How can an antibody grip a helical surface where greasy side chains lie among charged ones? Covering leucine and valine is favorable, but taking water away from a nearby glutamate or arginine has a cost. This is the problem posed by the putative polar-differentiation response regulator DivK from Cupriavidus necator.

Target sequence: MPRRRVLVVDDNADSADSMAELLGLLGHEARAAHGGQQALDLVAEFRPDCVLLDLEMPDMSGFEVLPVLRQACAPRAVQFLALTGRGTAEDQRRSELAGFHAHLTKPLAIEALSRALAAPAPYKER

Starting antibody Fv: VH: EVQLVESGGGLVQPGGSLRLSCAASGFNLSWLKMHWVRQAPGKGLEWVAATQSPLKKKTYADSVKGRFTISADTSKNTAYLQMNSLRAEDTAVYYCARDLEGFENILEYWGQGTLVTVSS VL: DIQMTQSPSSLSASVGDRVTITCRASQSISNYLAWYQQKPGKAPKLLIYSADALQSGVPSRFSGSRSGTDFTLTISSLQPEDFATYYCQQYESGVTFGQGTKVEIK

In silico complex, binder last:
Amino acid sequence: MPRRRVLVVDDNADSADSMAELLGLLGHEARAAHGGQQALDLVAEFRPDCVLLDLEMPDMSGFEVLPVLRQACAPRAVQFLALTGRGTAEDQRRSELAGFHAHLTKPLAIEALSRALAAPAPYKER
Amino acid sequence: EVQLVESGGGLVQPGGSLRLSCAASGFNLSWLKMHWVRQAPGKGLEWVAATQSPLKKKTYADSVKGRFTISADTSKNTAYLQMNSLRAEDTAVYYCARDLEGFENILEYWGQGTLVTVSS
Amino acid sequence: DIQMTQSPSSLSASVGDRVTITCRASQSISNYLAWYQQKPGKAPKLLIYSADALQSGVPSRFSGSRSGTDFTLTISSLQPEDFATYYCQQYESGVTFGQGTKVEIK
């Protein structure tokens, strides 16, 4: 499994930090951002190839943050993965149309996360 | 509840200036792309300008480049359109609009518009 | 520059009719097309995005489809509140609206 550079974005600091720790144990390089602004500040320095983005952040949803981070990382190909408690087919369709490469439902299975990270997709047009 | 309220329209002579305001409520302007779209009387919709505050990115239609300036004051949750060197063809209802969350350039919410009339 | 050509420019229809409006892009725009409804004196309302995805709260009688660079808005059974002007809009590169299609009572 190729080593990834994963930015974890979640305004819940314990959740973001724990996920970054888990990714490190899985052999990846990971950083935690505790919200959209911190993520935006980190992308230039950390240069992620994958962003794990929690959609249910109360001050700014992951949908609000997504186009800003995508633009800030351009033209680099970056894989965006949605993490959310919402798992209906409609929710998955919405994430796909917004340009997420995968829709990962909570509680997150490690195998689902590993599978999504193992197969980085080419950059998709919006 | 998301609301957008435009203000600042009125009658102005050719060559004059006017500043439009778009007061936003129910969301944080600082992260979402804001647009101005105009509609001349009896005509269709024409995109004018957009701003995306976290990236400091501003874009304009060719018809208004160099004459109009879009901006935002995130502390007031308000977007602005400064219109200079106004021409008769700038006469329109001006709407502000906000992107659908997660997308760029899909206009989910619109204000009710403010009329700008450029006439001698 | 991407141009959007709507047809027809206007049509007359009765309540219950199936109404079809088309929009052609001057080049490939993938599925990056939205449809809006505008009633007199009101701001436009988003109906459909991504060519065929229905916006929340929009009745299921509205649908969108794509064939290459041709896009269609269909109203399966026209209701009194559907008499309005409809605009397509591409968002592949910037924002460009079609010229609009006015749907009037026959």

Numbering runs sequentially along each chain. Antibody residues are marked heavy or light, and all others belong to the target. Every structure and outcome here comes from computation, with no affinity measured. Each round is compared with the working design, the best so far.

## Round 1: heavy 102 and 103

What do heavy G102L and F103Y do? In CDR-H3, the glycine makes a backbone-to-backbone hydrogen bond with target F63, while the phenylalanine rests against R94, L97 and A98.

The variant is predicted to bind far worse and is dropped. No reliable pose emerges. Leucine may crowd the close backbone approach, though the added hydroxyl could also be responsible.

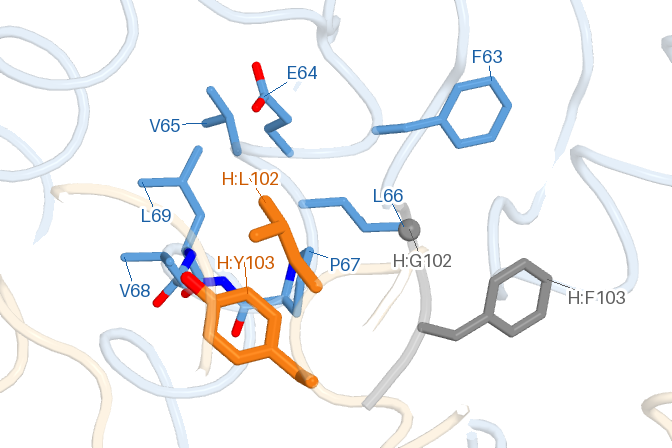
Heavy G102L and F103Y are overlaid on the earlier pose near target F63, E64 and P67, with old side chains gray, new ones orange and target residues blue. Each close-up shows one of several predicted models, with close polar atoms joined by dashes; the discussion ignores those that don't recur across predictions.

## Round 2: heavy 31, light 92

How do heavy W31Y and light E92D fare? The tryptophan covers target G36, Q37, L40, M60, V65 and V68. The glutamate's backbone hydrogen-bonds to R126.

Predicted affinity decreases sharply, so the starting design stays. The complex cannot be modelled with confidence. Tyrosine may cover this broad patch poorly, but the pair does not separate the two effects.

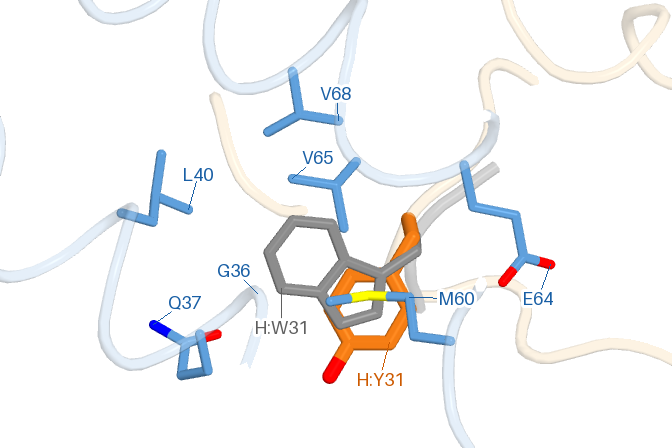
Heavy W31Y is shown with target L40, M60, V65 and V68.

## Round 3: heavy 105, light 91

What follows from heavy N105P and light Y91R? The asparagine only grazes target R126, to which the tyrosine makes a backbone hydrogen bond.

This pair underperforms badly in silico and is discarded. Without a dependable pose, the cause is uncertain: arginine might repel R126, or proline might distort CDR-H3.

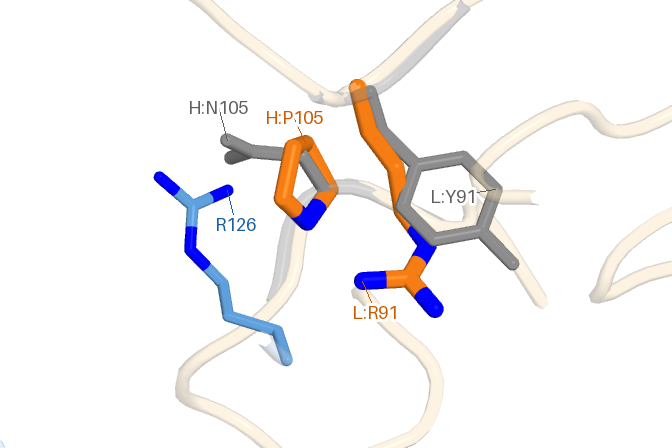
Heavy N105P and light Y91R are overlaid on the earlier pose beside target R126.

## Round 4: heavy 32 and 100

What happens with heavy L32I and L100K? The first leucine leans on target E64, and the second brushes R94.

A weaker binder is expected, and neither mutation is kept. Isoleucine hardly reaches E64, and lysine finds no lasting partner. Heavy E101 gains contact with F63 and trades its backbone bond to R94 for a salt bridge, while heavy F103 loses R94 and heavy E104 loses P67. These shifts suggest that CDR-H3 sits less well.

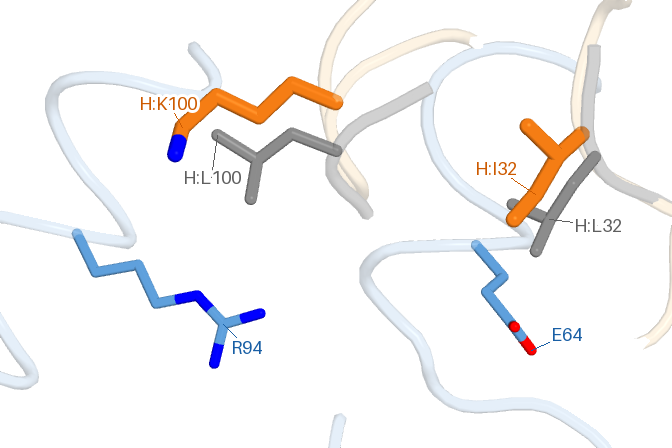
Heavy L32I and L100K appear with target E64 and R94.

## Round 5: heavy 57, light 91

Do heavy K57R and light Y91N change the picture? The lysine skims target Q71, and the tyrosine has its backbone bond to R126.

Predicted affinity is essentially unchanged, so the working design stands. Arginine settles against Q71, while asparagine holds no steady contact. A gain may offset a loss, or both contacts may matter little.

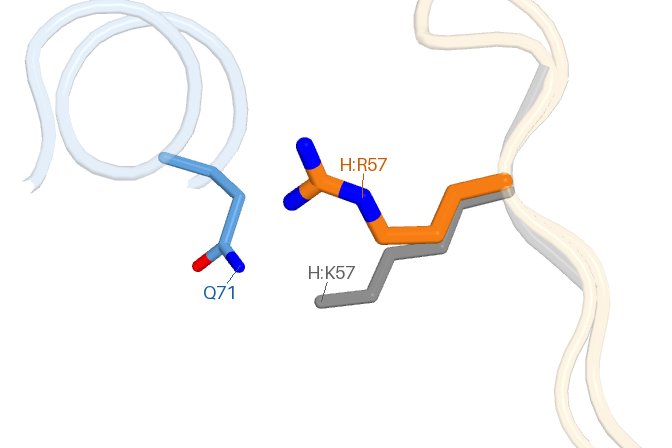
Heavy K57R is drawn beside target Q71.

## Round 6: light 49 and 50

What is the effect of light Y49E and S50M? The framework tyrosine lightly touches target R94 and L97, and the CDR-L2 serine sits against L97.

Binding is predicted to be much worse, and the pair is set aside. No trustworthy pose is available to explain it. A charge near L97 could be costly, or methionine may need more room than serine leaves.

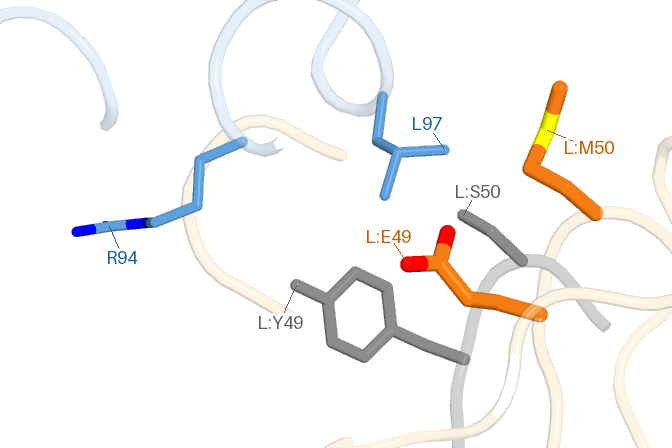
Light Y49E and S50M are shown near target R94 and L97.

## Round 7: heavy 101 and 104

How does CDR-H3 respond to heavy E101P and E104P? Heavy E101 hydrogen-bonds to target S61, bonds through its backbone to R94, and lies against the similarly charged E64. Heavy E104 contacts P67.

The variant outperforms the start in silico and becomes the working design. Heavy P101 gives up S61 but nestles against F63 and E64 and retains the R94 bond. Heavy P104 still meets P67. Relief of repulsion from E64 and a stiffer loop are plausible reasons, though neither proline is tested alone.

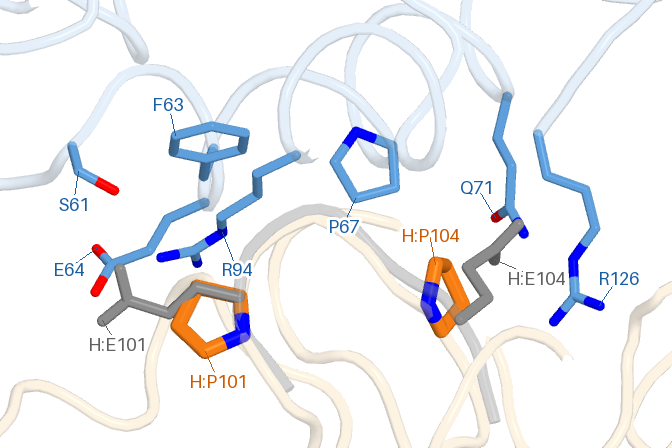
Heavy E101P and E104P appear among target S61, F63, E64, P67 and R94.

## Round 8: heavy 33, light 92

What comes of heavy K33E with light E92D? The lysine has no persistent target contact, and the glutamate now only grazes R126.

Predicted affinity increases, and both mutations are carried forward. Light D92 forms a salt bridge with R126, while heavy E33 stays out of steady contact. Elsewhere, heavy L55 gains L40 and heavy P101 loses F63. The bridge may help, as may the shift in overall charge. Since light E92D is tolerated here, heavy W31Y becomes the likelier cause of the round 2 result, although the backgrounds differ.

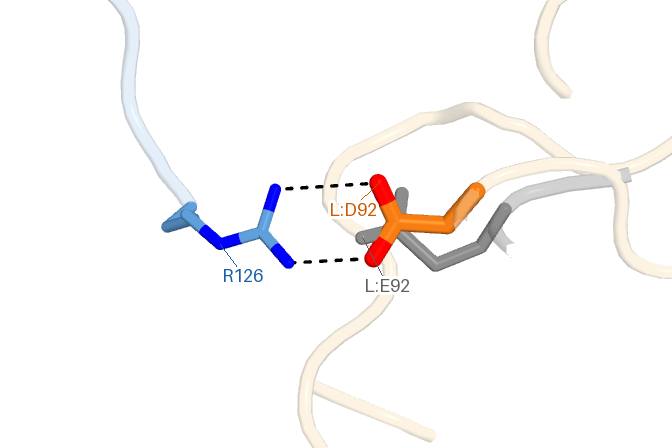
Light E92D is drawn with target R126.

## Round 9: heavy 101 and 102

Where do heavy P101R and G102D lead? Both old residues make backbone hydrogen bonds, proline to target R94 and glycine to F63.

The variant is expected to be a far weaker binder and is not kept. Its placement on the target is unresolved. Arginine could repel R94, and aspartate could crowd F63 or repel E64.

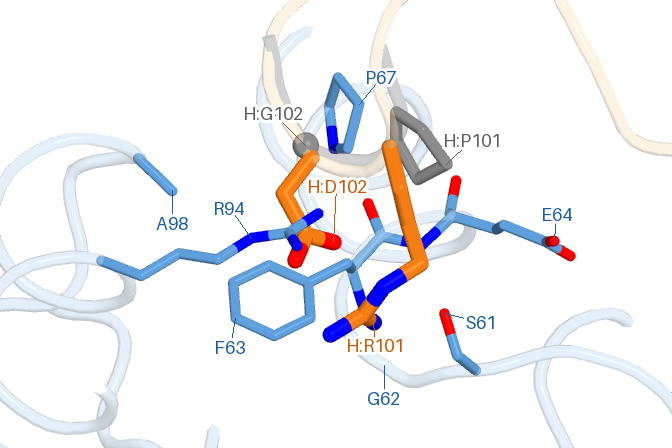
Heavy P101R and G102D are overlaid on the earlier pose near target F63, E64 and R94.

## Round 10: heavy 32 and 102

What about heavy L32R and G102F? The leucine rests on target E64, and the glycine pairs with the backbone of F63.

Predicted affinity falls steeply, leaving the working design unchanged. Arginine might seem a natural partner for E64, but no credible pose appears. A phenyl ring may simply not fit where glycine sits.

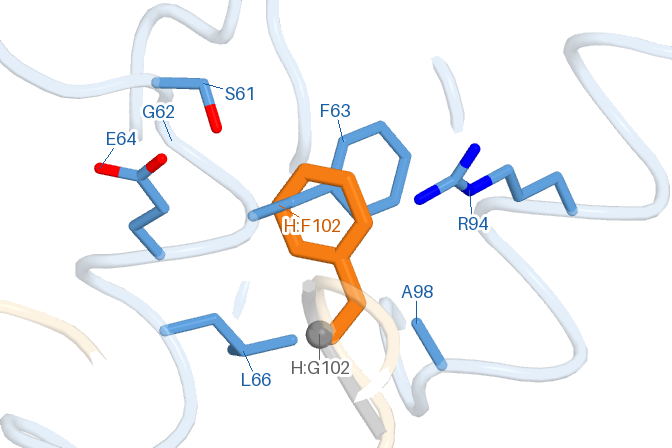
Heavy G102F is overlaid on the earlier pose near target F63, E64 and R94.

## Round 11: heavy 54 and 102

How do heavy P54S and G102R perform? The CDR-H2 proline touches target V68, and the glycine holds its bond to F63.

They underperform by a wide margin in silico and are dropped. The pose is again uncertain. Serine offers V68 less nonpolar surface, but the recurring pattern points to heavy G102: leucine, aspartate, phenylalanine and arginine all accompany large predicted losses, albeit always with a second mutation.

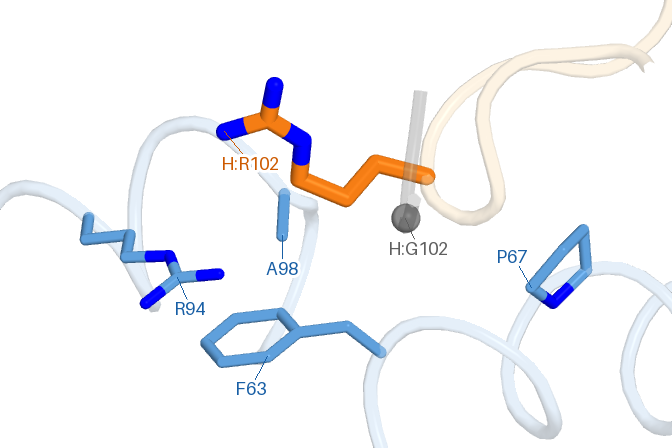
Heavy G102R is shown with target F63, P67, R94 and A98.

## Round 12: heavy 54 and 99

What do heavy P54L and D99E bring? The proline contacts target V68, while the aspartate has no regular target partner.

This variant is predicted to bind better and becomes the working design. Leucine spans L40 and V68, and glutamate just reaches P67. Heavy P101 regains F63 and E64, while heavy Q52 loses V68 and heavy L55 loses L40. Better filling of the hydrophobic patch is a reasonable explanation, though heavy D99E may contribute.

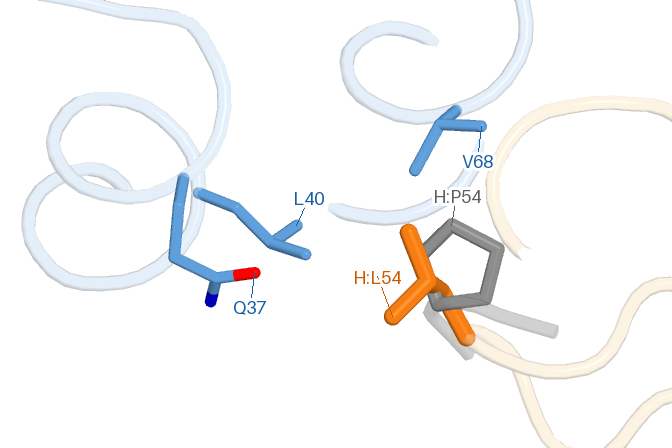
Heavy P54L appears with target Q37, L40 and V68.

## Round 13: heavy 31 and 54

What results from heavy W31K and L54Y? The tryptophan lies across target G36, Q37, L40, M60, E64, V65 and V68, and the leucine adjoins it on L40 and V68.

A much weaker binder is expected, so both are discarded. Lysine touches E64 and forms a salt bridge and hydrogen bond with D59, while tyrosine meets M60. Neither covers L40 or V68. Heavy L32 also loses E64, and heavy P101 loses F63 and E64. The new polar bonds apparently cannot repay the lost packing.

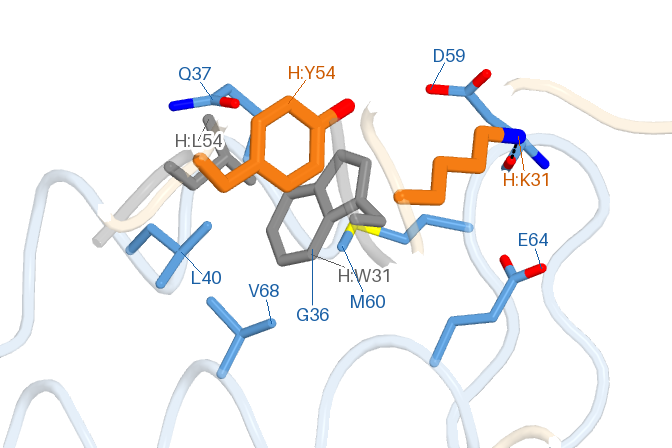
Heavy W31K and L54Y are drawn with target L40, D59, M60, E64 and V68.

## Round 14: heavy 100 and 104

How do heavy L100R and P104S turn out? The leucine makes glancing contact with target R94, and the proline lies against P67.

Predicted affinity decreases greatly, and the pair is not adopted. No convincing pose is found. A positive charge near R94 may be unfavorable, consistent with round 4, and serine may loosen the loop.

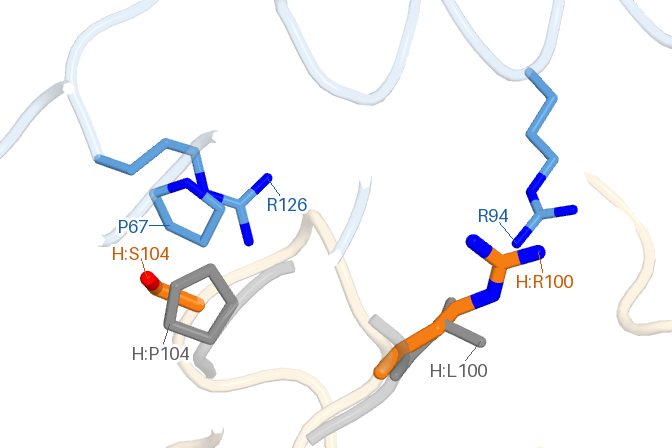
Heavy L100R and P104S appear with target P67, R94 and R126.

## What the target wants

The best design comes from round 12 and carries heavy K33E, P54L, D99E, E101P and E104P, plus light E92D. It far outperforms the start in silico, with a confidently predicted interface.

Final design: VH: EVQLVESGGGLVQPGGSLRLSCAASGFNLSWLEMHWVRQAPGKGLEWVAATQSLLKKKTYADSVKGRFTISADTSKNTAYLQMNSLRAEDTAVYYCARELPGFPNILEYWGQGTLVTVSS VL: DIQMTQSPSSLSASVGDRVTITCRASQSISNYLAWYQQKPGKAPKLLIYSADALQSGVPSRFSGSRSGTDFTLTISSLQPEDFATYYCQQYDSGVTFGQGTKVEIK

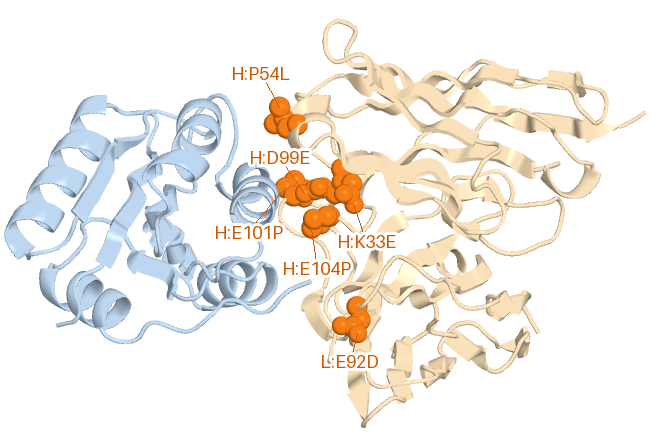
The whole final complex shows the target in pale blue, the antibody in pale orange and the side chains changed from the start as orange spheres.

The predictions favor broad hydrophobic cover of the patch around target L40, M60, V65 and V68, with tryptophan at heavy 31 and leucines at heavy 54 and 55. Around F63, E64 and P67, they favor uncharged residues: leucine at heavy 32, prolines at heavy 101 and 104, and glycine at heavy 102 for the backbone bond. Heavy F103 and the small light S50 meet L97.

Charge appears best suited to the edges, where light D52 pairs with R93. Light Y32 rests on R126, but the light D92 salt bridge is not a steady feature of the final model, so it deserves less weight.

The predictions argue against any side chain at heavy 102, smaller or charged replacements for heavy W31, positive charge at heavy 100 or 101, and glutamate beside target E64. Because every round pairs two mutations, these preferences for individual positions remain inferences.